User: The target is CRISPR-associated endoribonuclease Cas2, from unclassified Spirochaetota, and the binder is an antibody Fv. H: marks its heavy chain and L: its light chain, and numbers count straight along each chain as shown.
Target: MNTWLILYDIRNNKRLRRIAKLMERYGVRVQKSVFEIMCSEKTLEKIRYKSKAILEEEDSLIIIRLCAKCWQKKIQHGVKTDGIGEYKQYIVL
Starting design: VH: EVKLVESGGGLVKPGGSLKLSCAASGFTLSKFDPSWVRQTPEKRLEWVATIFARDRDTYSLDSVKGRFTFFRDNARNTLYLQMSSLRSEDTAMYFCSRLNDGNYMYYWGQGTLVTVSS VL: DVLMTQTPLSLPVGLGDQASISCRSSQSLDDDDDDNALEWYLQKPGQSPKLLIYKVSNRFSGVPDRFSGSGSGTDFTLKISRVEAEDLGVYYCFQNHDIPNTFGGGTKLEIK

Co-folded model of the target and the binder:
């Protein structure tokens, strides 16, 4: 069980909606095109596979494994998002 | 004419190794996503792996991870499957296939038989 | 894993009869844009599988119009309106919606 940060830049509105819906099945949106997903490496492999059916050559998708200490120490400013268990730690500027 | 020709099958003892080849002609292998599919003696079809060209990722059955390694040689227009630590349940006819641009297995080879037996 | 269950396992028919083969998945194959990754293959004796239907209902080039596919979610059907001798063999459904990709167990279409 690991925490993954998934970031994407999708150049087409239909594909953007499809990627977002896929990510919503597995995790929570923390920014417009950024999701936090807590899953096993096996589940991540499935997410990556399904993403490739949507992505085109002009699109970008980045996946970062986060250590638990690093994620607990994140600093957030601005509008509250639907991140996993982190709402109480937000700083709104 | 698009063709896929598998070779390298044979009889091998459990724990042994074998290298399969899938020679492609009529298309450029580096532009497509090939798959390996096997058919057991009971005639069940089993997807083994897909090797994506764009990002060079390989997705495979958990039961073959660490034992099967997939290589692409674009200069020879050939896909390779290196099998090791073979088990009796790996006995099958091994096909390579090509996903079309629509992500479906349109082109298939004739298969190469792998028998894992004492 | 997505399990694909085909019924019947064997389907004896007379030439000219209609045939219907069912494929059920253990999880929905629906995408948000109705892009179902469900395919049908025919394997004739001594041959490699051949693609018949892709995305549930699209006949591949050269496949006779007596073949039709339908379904959504977890339930899919292949129909052959008038069976000919060249249609005999084993039919497999296949999903590439999720990994591992999986085939149904096969349905043998054979003469009564």
């Amino acid at each position: 069980m690991n925490t993954w940060l998934i970031l994407y830049d999708i150049r087409n509105n239909k594909r953007l909606r499809r990627i977002a819906k896929l990510m919503e099945r597995y995790g929570v949106r923390v920014q417009k095109s950024v999701f936090e997903i807590m899953c096993s490496e096996k589940t991540l492999e499935k997410i990556r596979y399904k993403s490739k059916a949507i992505l085109e050559e002009e699109d970008s998708l980045i996946i970062i494994r986060l250590c638990a200490k690093c994620w607990q120490k994140k600093i957030q400013h601005g509008v509250k998002t639907d991140g996993i268990g982190e709402y109480k730690q937000y700083i709104v500027l | 004419e698009v063709k896929l020709v598998e070779s390298g099958g044979g009889l091998v003892k459990p724990g042994g190794s074998l290298k399969l080849s899938c020679a492609a002609s009529g298309f450029t292998l580096s532009k497509f996503d090939p798959s390996w599919v096997r058919q057991t003696p009971e005639k069940r079809l089993e997807w083994v792996a897909t090797i994506f060209a764009r990002d060079r990722d390989t997705y495979s059955l958990d039961s073959v991870k660490g034992r099967f390694t997939f290589f692409r040689d674009n200069a020879r227009n050939t896909l390779y499957l290196q099998m090791s630590s073979l088990r009796s349940e790996d006995t099958a006819m091994y096909f390579c296939s090509r996903l079309n641009d629509g992500n479906y297995m349109y082109y298939w080879g004739q298969g190469t038989l792998v028998t894992v037996s004492s | 894993d997505v399990l694909m269950t085909q019924t019947p396992l064997s389907l004896p028919v007379g030439l000219g009869d209609q045939a219907s083969i069912s494929c059920r998945s253990s999880q929905s194959l629906d995408d948000d844009d109705d892009d179902n990754a469900l395919e049908w293959y025919l394997q004739k004796p001594g041959q490699s599988p051949k693609l018949l239907i892709y995305k549930v209902s699209n006949r591949f080039s050269g496949v006779p119009d007596r073949f039709s596919g339908s379904g959504s979610g977890t339930d899919f059907t292949l129909k052959i309106s008038r069976v000919e001798a060249e249609d005999l063999g084993v039919y497999y459904c296949f999903q590439n919606h999720d990994i591992p990709n999986t085939f149904g167990g096969g349905t043998k279409l054979e003469i009564k």
The structures and the outcomes here are all computed predictions, and no experiment has tested any of them. The first step is L:D32E, in CDR-L1. What does D32 do in the starting design, and what does the edit change?

Model: L:D32 lies against the target's K21 and forms a salt bridge with its R25. With glutamate there, the design is about as likely to bind, by the model, so the start remains the reference. E32 still rests on K21, but the salt bridge with R25 is gone. The acid is kept and only its length changes, which may be why so little shifts.

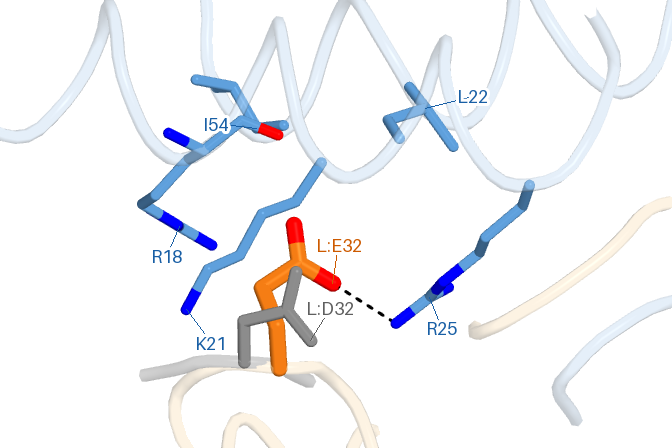
Close-up of L:D32E, with the old side chain in gray, the new one in orange and the target's residues, including K21 and R25, in blue. Each close-up shows one of several predicted models, with close polar atoms joined by dashes; the description keeps to bonds found in a majority of the models.

User: The next step joins two CDR-L1 edits, L:D31S + L:D32F. What happens to the neighbors of R25?

Model: In the reference, L:D31 only grazes R25, while L:D32 has the K21 contact and the R25 salt bridge. The pair comes out level with the reference, by the model, and is not carried forward. S31 has no lasting contact with the target, and F32 keeps to K21 without the salt bridge. Elsewhere, L:N96 gains an H-bond to Y49. One reading is that the lost charge pairing and the new contacts roughly cancel.

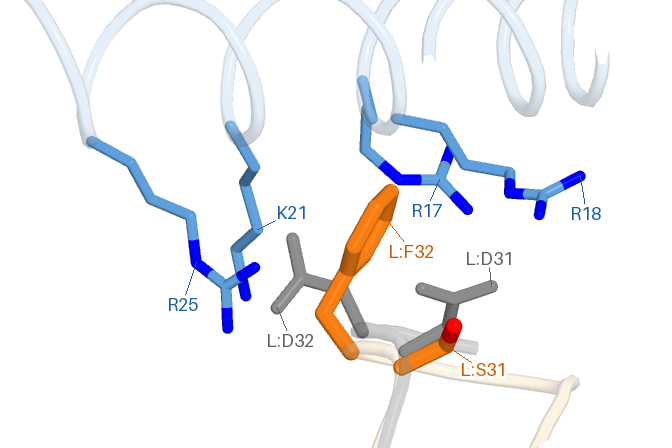
Close-up of L:D31S + L:D32F beside the target's R18, K21 and R25.

User: Next is L:D33V, one place further along the same loop. What does D33 touch, and does valine suit the spot?

Model: L:D33 makes only light contact with the target's R17 and R18. Valine leaves the predicted chance of binding essentially unchanged, so D33 stays. V33 now sits against L22, a contact between two nonpolar side chains, and H:D62 is no longer close to the like-charged E45. The contacts don't explain why these changes bring no gain.

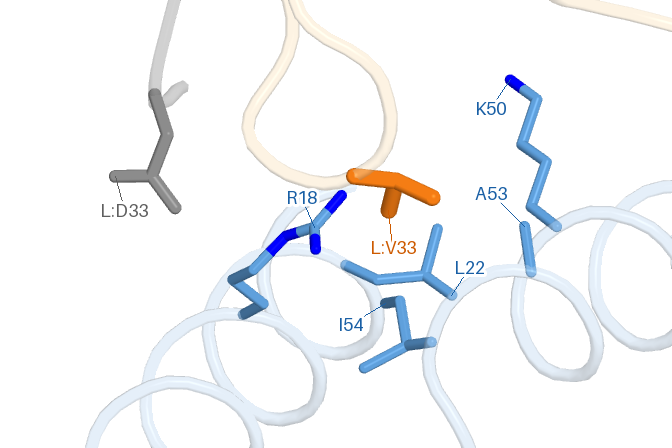
Close-up of L:D33V near the target's R18 and L22, with the old binder laid onto the new pose.

User: The heavy chain now, with H:F52L + H:R54S in CDR-H2. What do those two residues contribute?

Model: H:F52 covers part of Y49 and K52, and the side chain of H:R54 H-bonds to the backbone of L55. The double edit is much less likely to bind, by the model, and the reference stands. The model gives no reliable placement for the new side chains, so their contacts can't be read. Both replacements are smaller, and serine also gives up arginine's positive charge, so lost contact is a plausible cause. The step can't divide the blame.

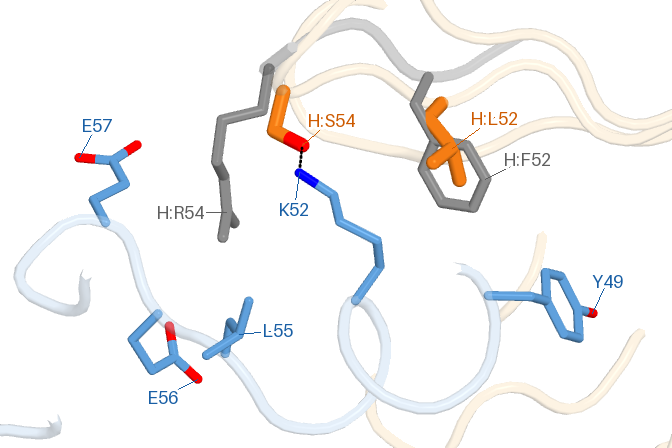
Close-up of H:F52L + H:R54S with the target's Y49, K52 and L55.

User: Then L:D34G + L:N96L, one edit in CDR-L1 and one in CDR-L3. What were the old residues doing?

Model: L:D34 has no lasting contact with the target, and L:N96 touches Y49 lightly. With both edits the design is more likely to bind, by the model, so G34 and L96 are carried forward into a new reference. G34 still touches nothing steadily, while the backbone of L96 now H-bonds to Y49. H:R54 loses its H-bond to the L55 backbone. The new bond to Y49 may help, but the edits came together and neither can take the credit.

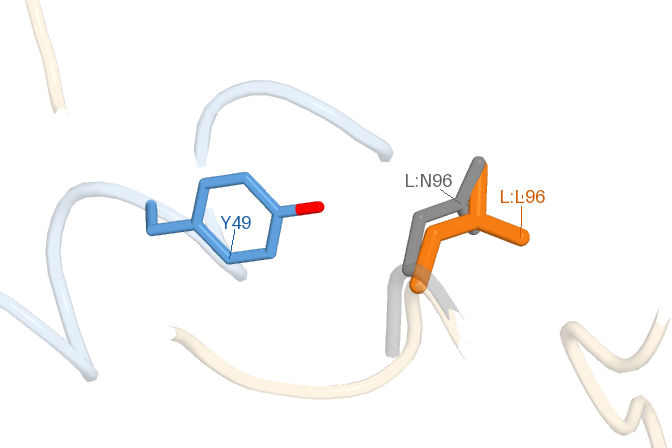
Close-up of L:N96L, from the step L:D34G + L:N96L, with the target's Y49.

User: On that reference, H:F52L is tried alone. Does leucine hold the place of phenylalanine?

Model: F52 still lies over Y49 and K52 here. The leucine version is less likely to bind, by the model, and F52 is kept. L52 reaches K52 but not Y49. Nearby, H:D57 loses its salt bridge and its packing with K52, and H:Y59 trades its contact with K52 for an H-bond to the Y49 backbone. Leucine is smaller and not aromatic, so it probably covers this patch less well.

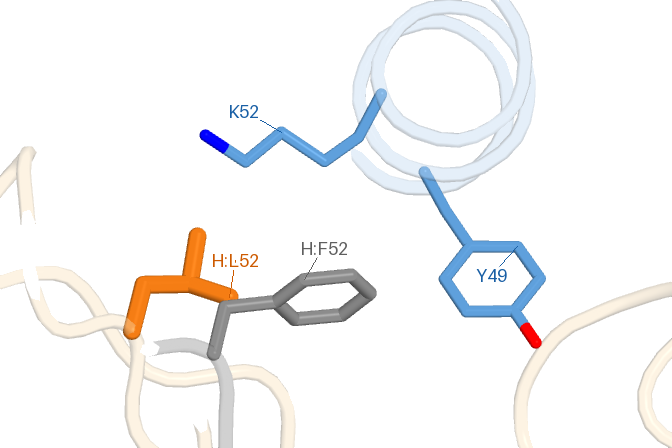
Close-up of H:F52L with the target's Y49 and K52.

User: The next step is H:D55E + L:D98R, with one edit in CDR-H2 and the other in CDR-L3. What are these two acids paired with?

Model: H:D55 forms a salt bridge with K52. L:D98 sits against K46 and K50 and has a salt bridge with K46. Together the edits make the design much less likely to bind, by the model, and both acids stay. The new side chains have no dependable placement. Since D55E keeps its charge while D98R puts a positive charge where two lysines lie, D98R is the likelier culprit, though the step doesn't separate them.

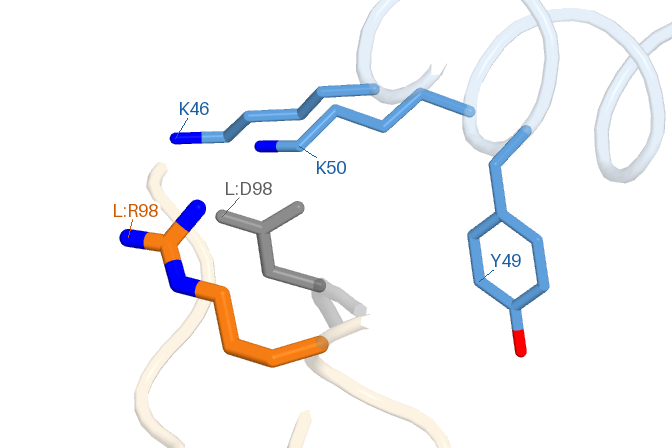
Close-up of L:D98R, from the step H:D55E + L:D98R, with the target's K46, Y49 and K50.

User: What about H:R54K, a single edit in CDR-H2?

Model: In the current reference, R54 rests against E57. The lysine version is about as likely to bind, by the model, and R54 is retained. K54 makes the same contact with E57. Both side chains are long and positively charged, which suits an acidic neighbor.

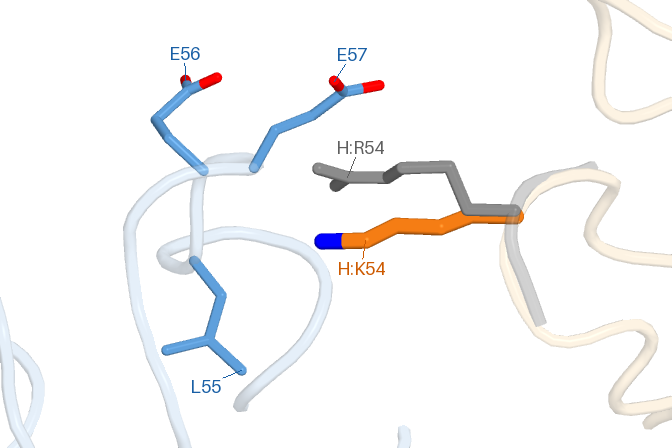
Close-up of H:R54K with the target's L55, E56 and E57.

User: Now H:D57A + H:Y59W, also in CDR-H2. What do D57 and Y59 hold?

Model: D57 bridges to both R48 and K52 and also lies against K52, while Y59 contacts E45, Y49 and K52. The double edit is much less likely to bind, by the model, so neither change is kept. A57 has only a faint contact with R48. W59 stays on Y49 and K52 but exchanges E45 for R48. Losing the acid between two basic residues is a reasonable explanation, although tryptophan's share is unknown.

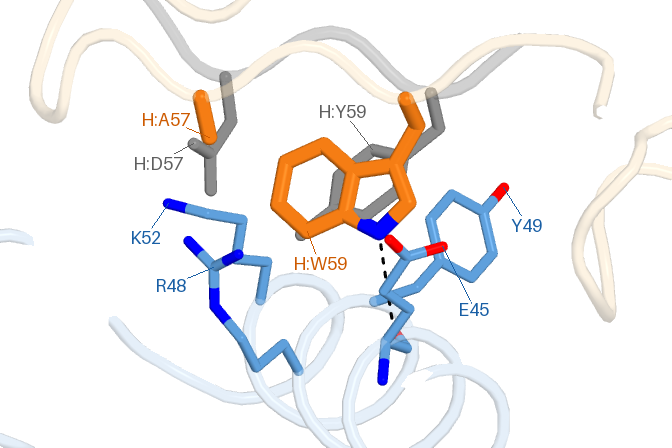
Close-up of H:D57A + H:Y59W with the target's E45, R48, Y49 and K52.

User: The light chain again, with L:D32F + L:H97Y. What is the starting point at each position?

Model: D32 still has K21 and the R25 salt bridge, and L:H97, in CDR-L3, lightly touches Y49 and K50. This pair is more likely to bind, by the model, so F32 and Y97 join the reference. F32 stays on K21 without the salt bridge, and Y97 H-bonds to R25 and lies against K50. Tyrosine's larger, polar ring may make up for the lost charge pairing, but the two edits aren't isolated from each other.

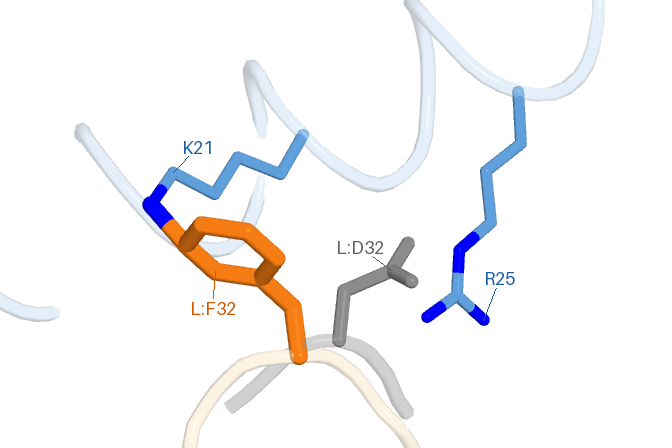
Close-up of L:D32F, from the step L:D32F + L:H97Y, with the target's K21 and R25.

User: Next, H:T58I in CDR-H2. Is T58 in contact with anything?

Model: T58 has no lasting contact with the target. Isoleucine makes no real difference to the predicted binding, and T58 stays. I58 touches nothing steadily either, which fits a side chain that plays no direct part in the interface.

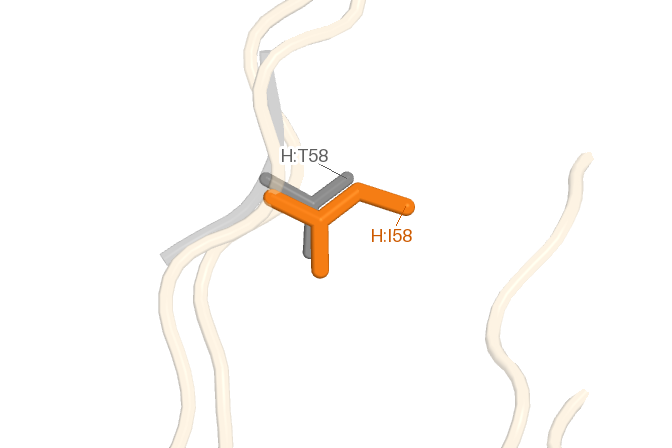
Close-up of H:T58I, with no target residue close enough to be drawn.

User: Then L:Y97H + L:I99L, both in CDR-L3. What is at stake there?

Model: Y97 has its H-bond to R25 and its contact with K50. I99 sits on E45, K46 and Y49, and its backbone H-bonds to K46. The pair is much less likely to bind, by the model, so Y97 and I99 remain. H97 falls back to light contact with Y49 and K50. L99 keeps its three neighbors but loses the backbone bond, and L:F32 gains contact with R25. The lost H-bonds are the probable reason, with the two edits' shares unresolved.

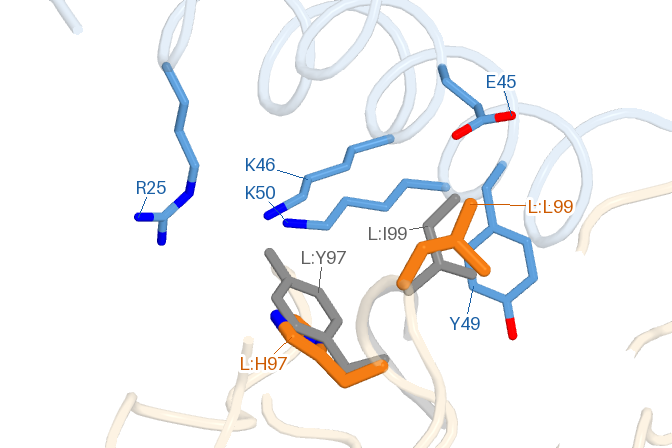
Close-up of L:Y97H + L:I99L with the target's R25, K46, Y49 and K50.

User: Back in CDR-L1, the step is L:D30N + L:D33A. What do those acids do now?

Model: The backbone of D30 H-bonds to R25, and D33 now lies against R18 and forms a salt bridge with it. The double edit ranks level with the reference, by the model, and isn't adopted. N30 has no lasting contact, and A33 only brushes R18, A53 and I54. The contacts don't explain why losing these interactions costs so little.

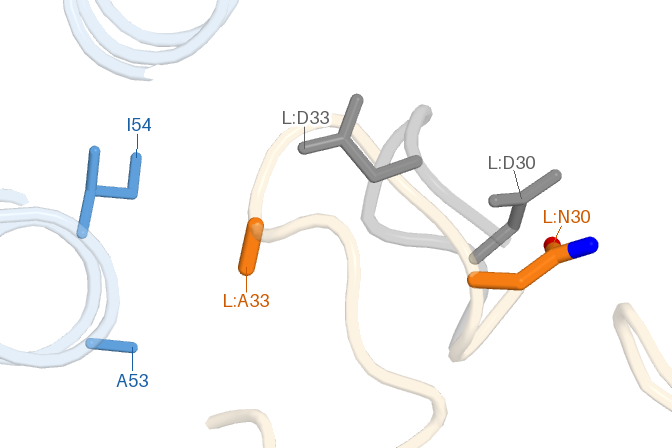
Close-up of L:D30N + L:D33A near the target's A53 and I54, with the old binder laid onto the new pose.

User: Now L:D33G by itself. What does glycine do in place of that R18 salt bridge?

Model: The edit removes D33's salt bridge and packing with R18, yet the design is more likely to bind, by the model. G33 is carried forward. Glycine itself touches K14 and R18 only slightly, but the backbone of L:D31 now H-bonds to R18, and F32 reaches L22 and R25. Glycine is small and flexible, so it may let its neighbors settle closer. Valine and alanine, tried here on earlier references, brought no such gain.

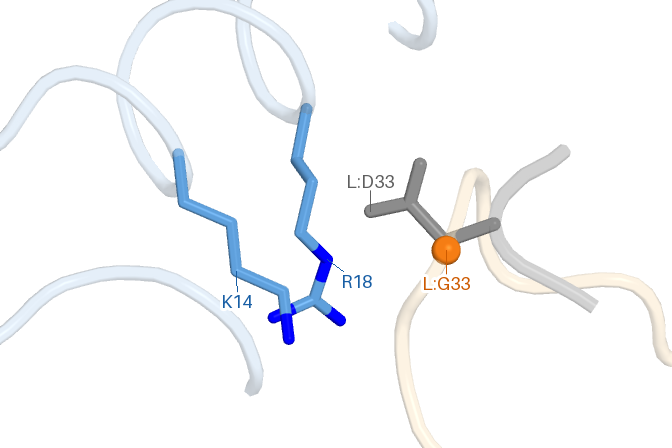
Close-up of L:D33G with the target's K14 and R18.

User: The next step is H:L29I + L:L96T, in CDR-H1 and CDR-L3. What do L29 and L96 touch?

Model: H:L29 has no lasting contact with the target, and L96 H-bonds to Y49 through its backbone. The edited design is about as likely to bind, by the model, and the reference is unchanged. I29 also stays out of contact, and T96 keeps the backbone bond. A bond made by the backbone can survive a change of side chain, which fits this result.

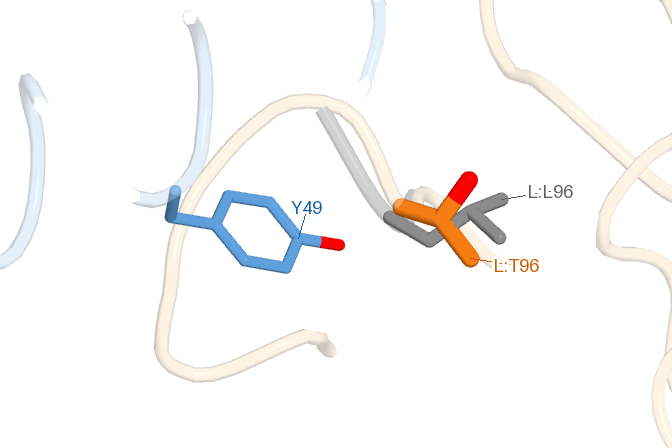
Close-up of L:L96T, from the step H:L29I + L:L96T, with the target's Y49.

User: And H:T58I + L:L96T, which brings back two edits in a new combination?

Model: T58 again has no steady partner, and L96 has its backbone bond to Y49. The model sees no meaningful difference, so T58 and L96 stay. I58 makes no lasting contact, and T96 holds the same bond. Neither swap disturbs a contact, in keeping with the level result.

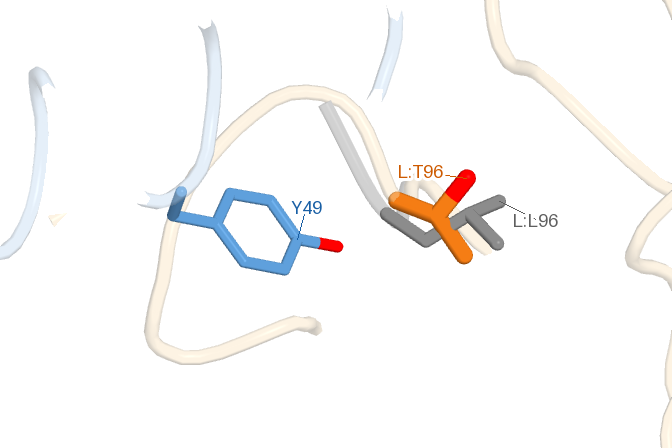
Close-up of L:L96T, from the step H:T58I + L:L96T, with the target's Y49.

User: Next comes H:Y59I + L:Y97D. Two tyrosines go; what do they hold?

Model: H:Y59 lies against E45, Y49 and K52, and L:Y97 has its R25 H-bond and its contact with K50. Without them the design is less likely to bind, by the model, and both tyrosines stay. I59 keeps E45 and Y49 but not K52. D97 gains a salt bridge and a backbone H-bond with K50 but loses R25, and F32 loses R18. The new charge pairing apparently doesn't repay the lost aromatic contacts, though the step can't say which edit costs more.

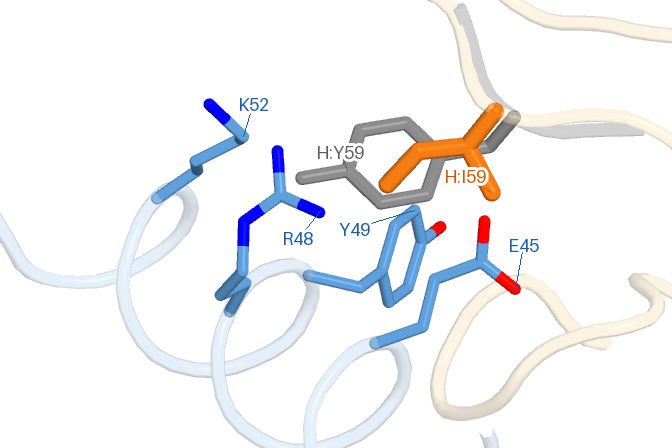
Close-up of H:Y59I, from the step H:Y59I + L:Y97D, with the target's E45, R48, Y49 and K52.

User: Which design is the overall best, and how does it compare with the start?

Model: It is the reference left by L:D33G. It carries L:D32F, L:D33G, L:D34G, L:N96L and L:H97Y, with the heavy chain unchanged. It is far more likely to bind than the start, by the model, and its predicted interface is held with moderate confidence.
Final design: VH: EVKLVESGGGLVKPGGSLKLSCAASGFTLSKFDPSWVRQTPEKRLEWVATIFARDRDTYSLDSVKGRFTFFRDNARNTLYLQMSSLRSEDTAMYFCSRLNDGNYMYYWGQGTLVTVSS VL: DVLMTQTPLSLPVGLGDQASISCRSSQSLDDFGGDNALEWYLQKPGQSPKLLIYKVSNRFSGVPDRFSGSGSGTDFTLKISRVEAEDLGVYYCFQLYDIPNTFGGGTKLEIK

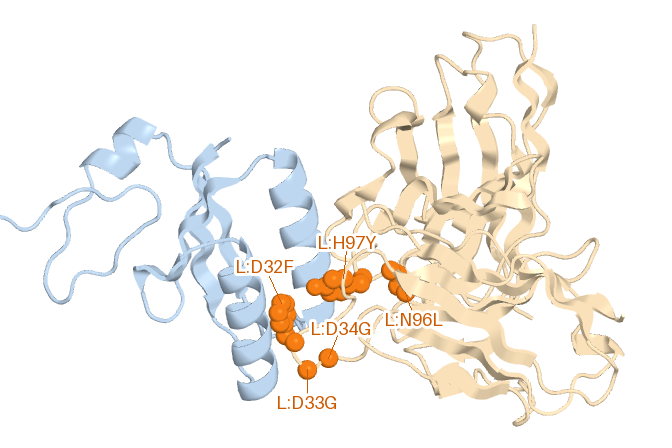
The whole final complex, with the target in pale blue, the binder in pale orange and the side chains that differ from the start as orange spheres.

User: What does this target want from a binder?

Model: The predictions favor acids and aromatic rings set against a surface rich in lysine and arginine. In CDR-H2, F52 should stay a large aromatic over Y49 and K52, since leucine alone does worse. D55 and D57 supply negative charge to K52 and R48, though both were tested only alongside other edits. Position 54 suits a long, positive side chain near E57, and lysine serves as well as arginine. Y59 looks worth keeping, but its replacements were never tried alone.

In CDR-L1, glycine at 33 has the clearest support, as it was tested by itself. Phenylalanine at 32 is favored in company with Y97, not proven alone, and G34 is likewise untested by itself. In CDR-L3, Y97 reaches R25 and K50, and both histidine and aspartate there went with poorer predictions, each time beside a second edit. D98 faces K46 and K50, so an acid fits. I99 is best left in place, with the same doubt about paired edits. Position 96 tolerates leucine or threonine, because its bond to Y49 comes from the backbone.

What the predictions advise against is shrinking F52, placing positive charge near K46 and K50, and stripping acids that face K52 and R48. An acid is not always worth keeping, though: at L:33, giving up a salt bridge for glycine is predicted to help.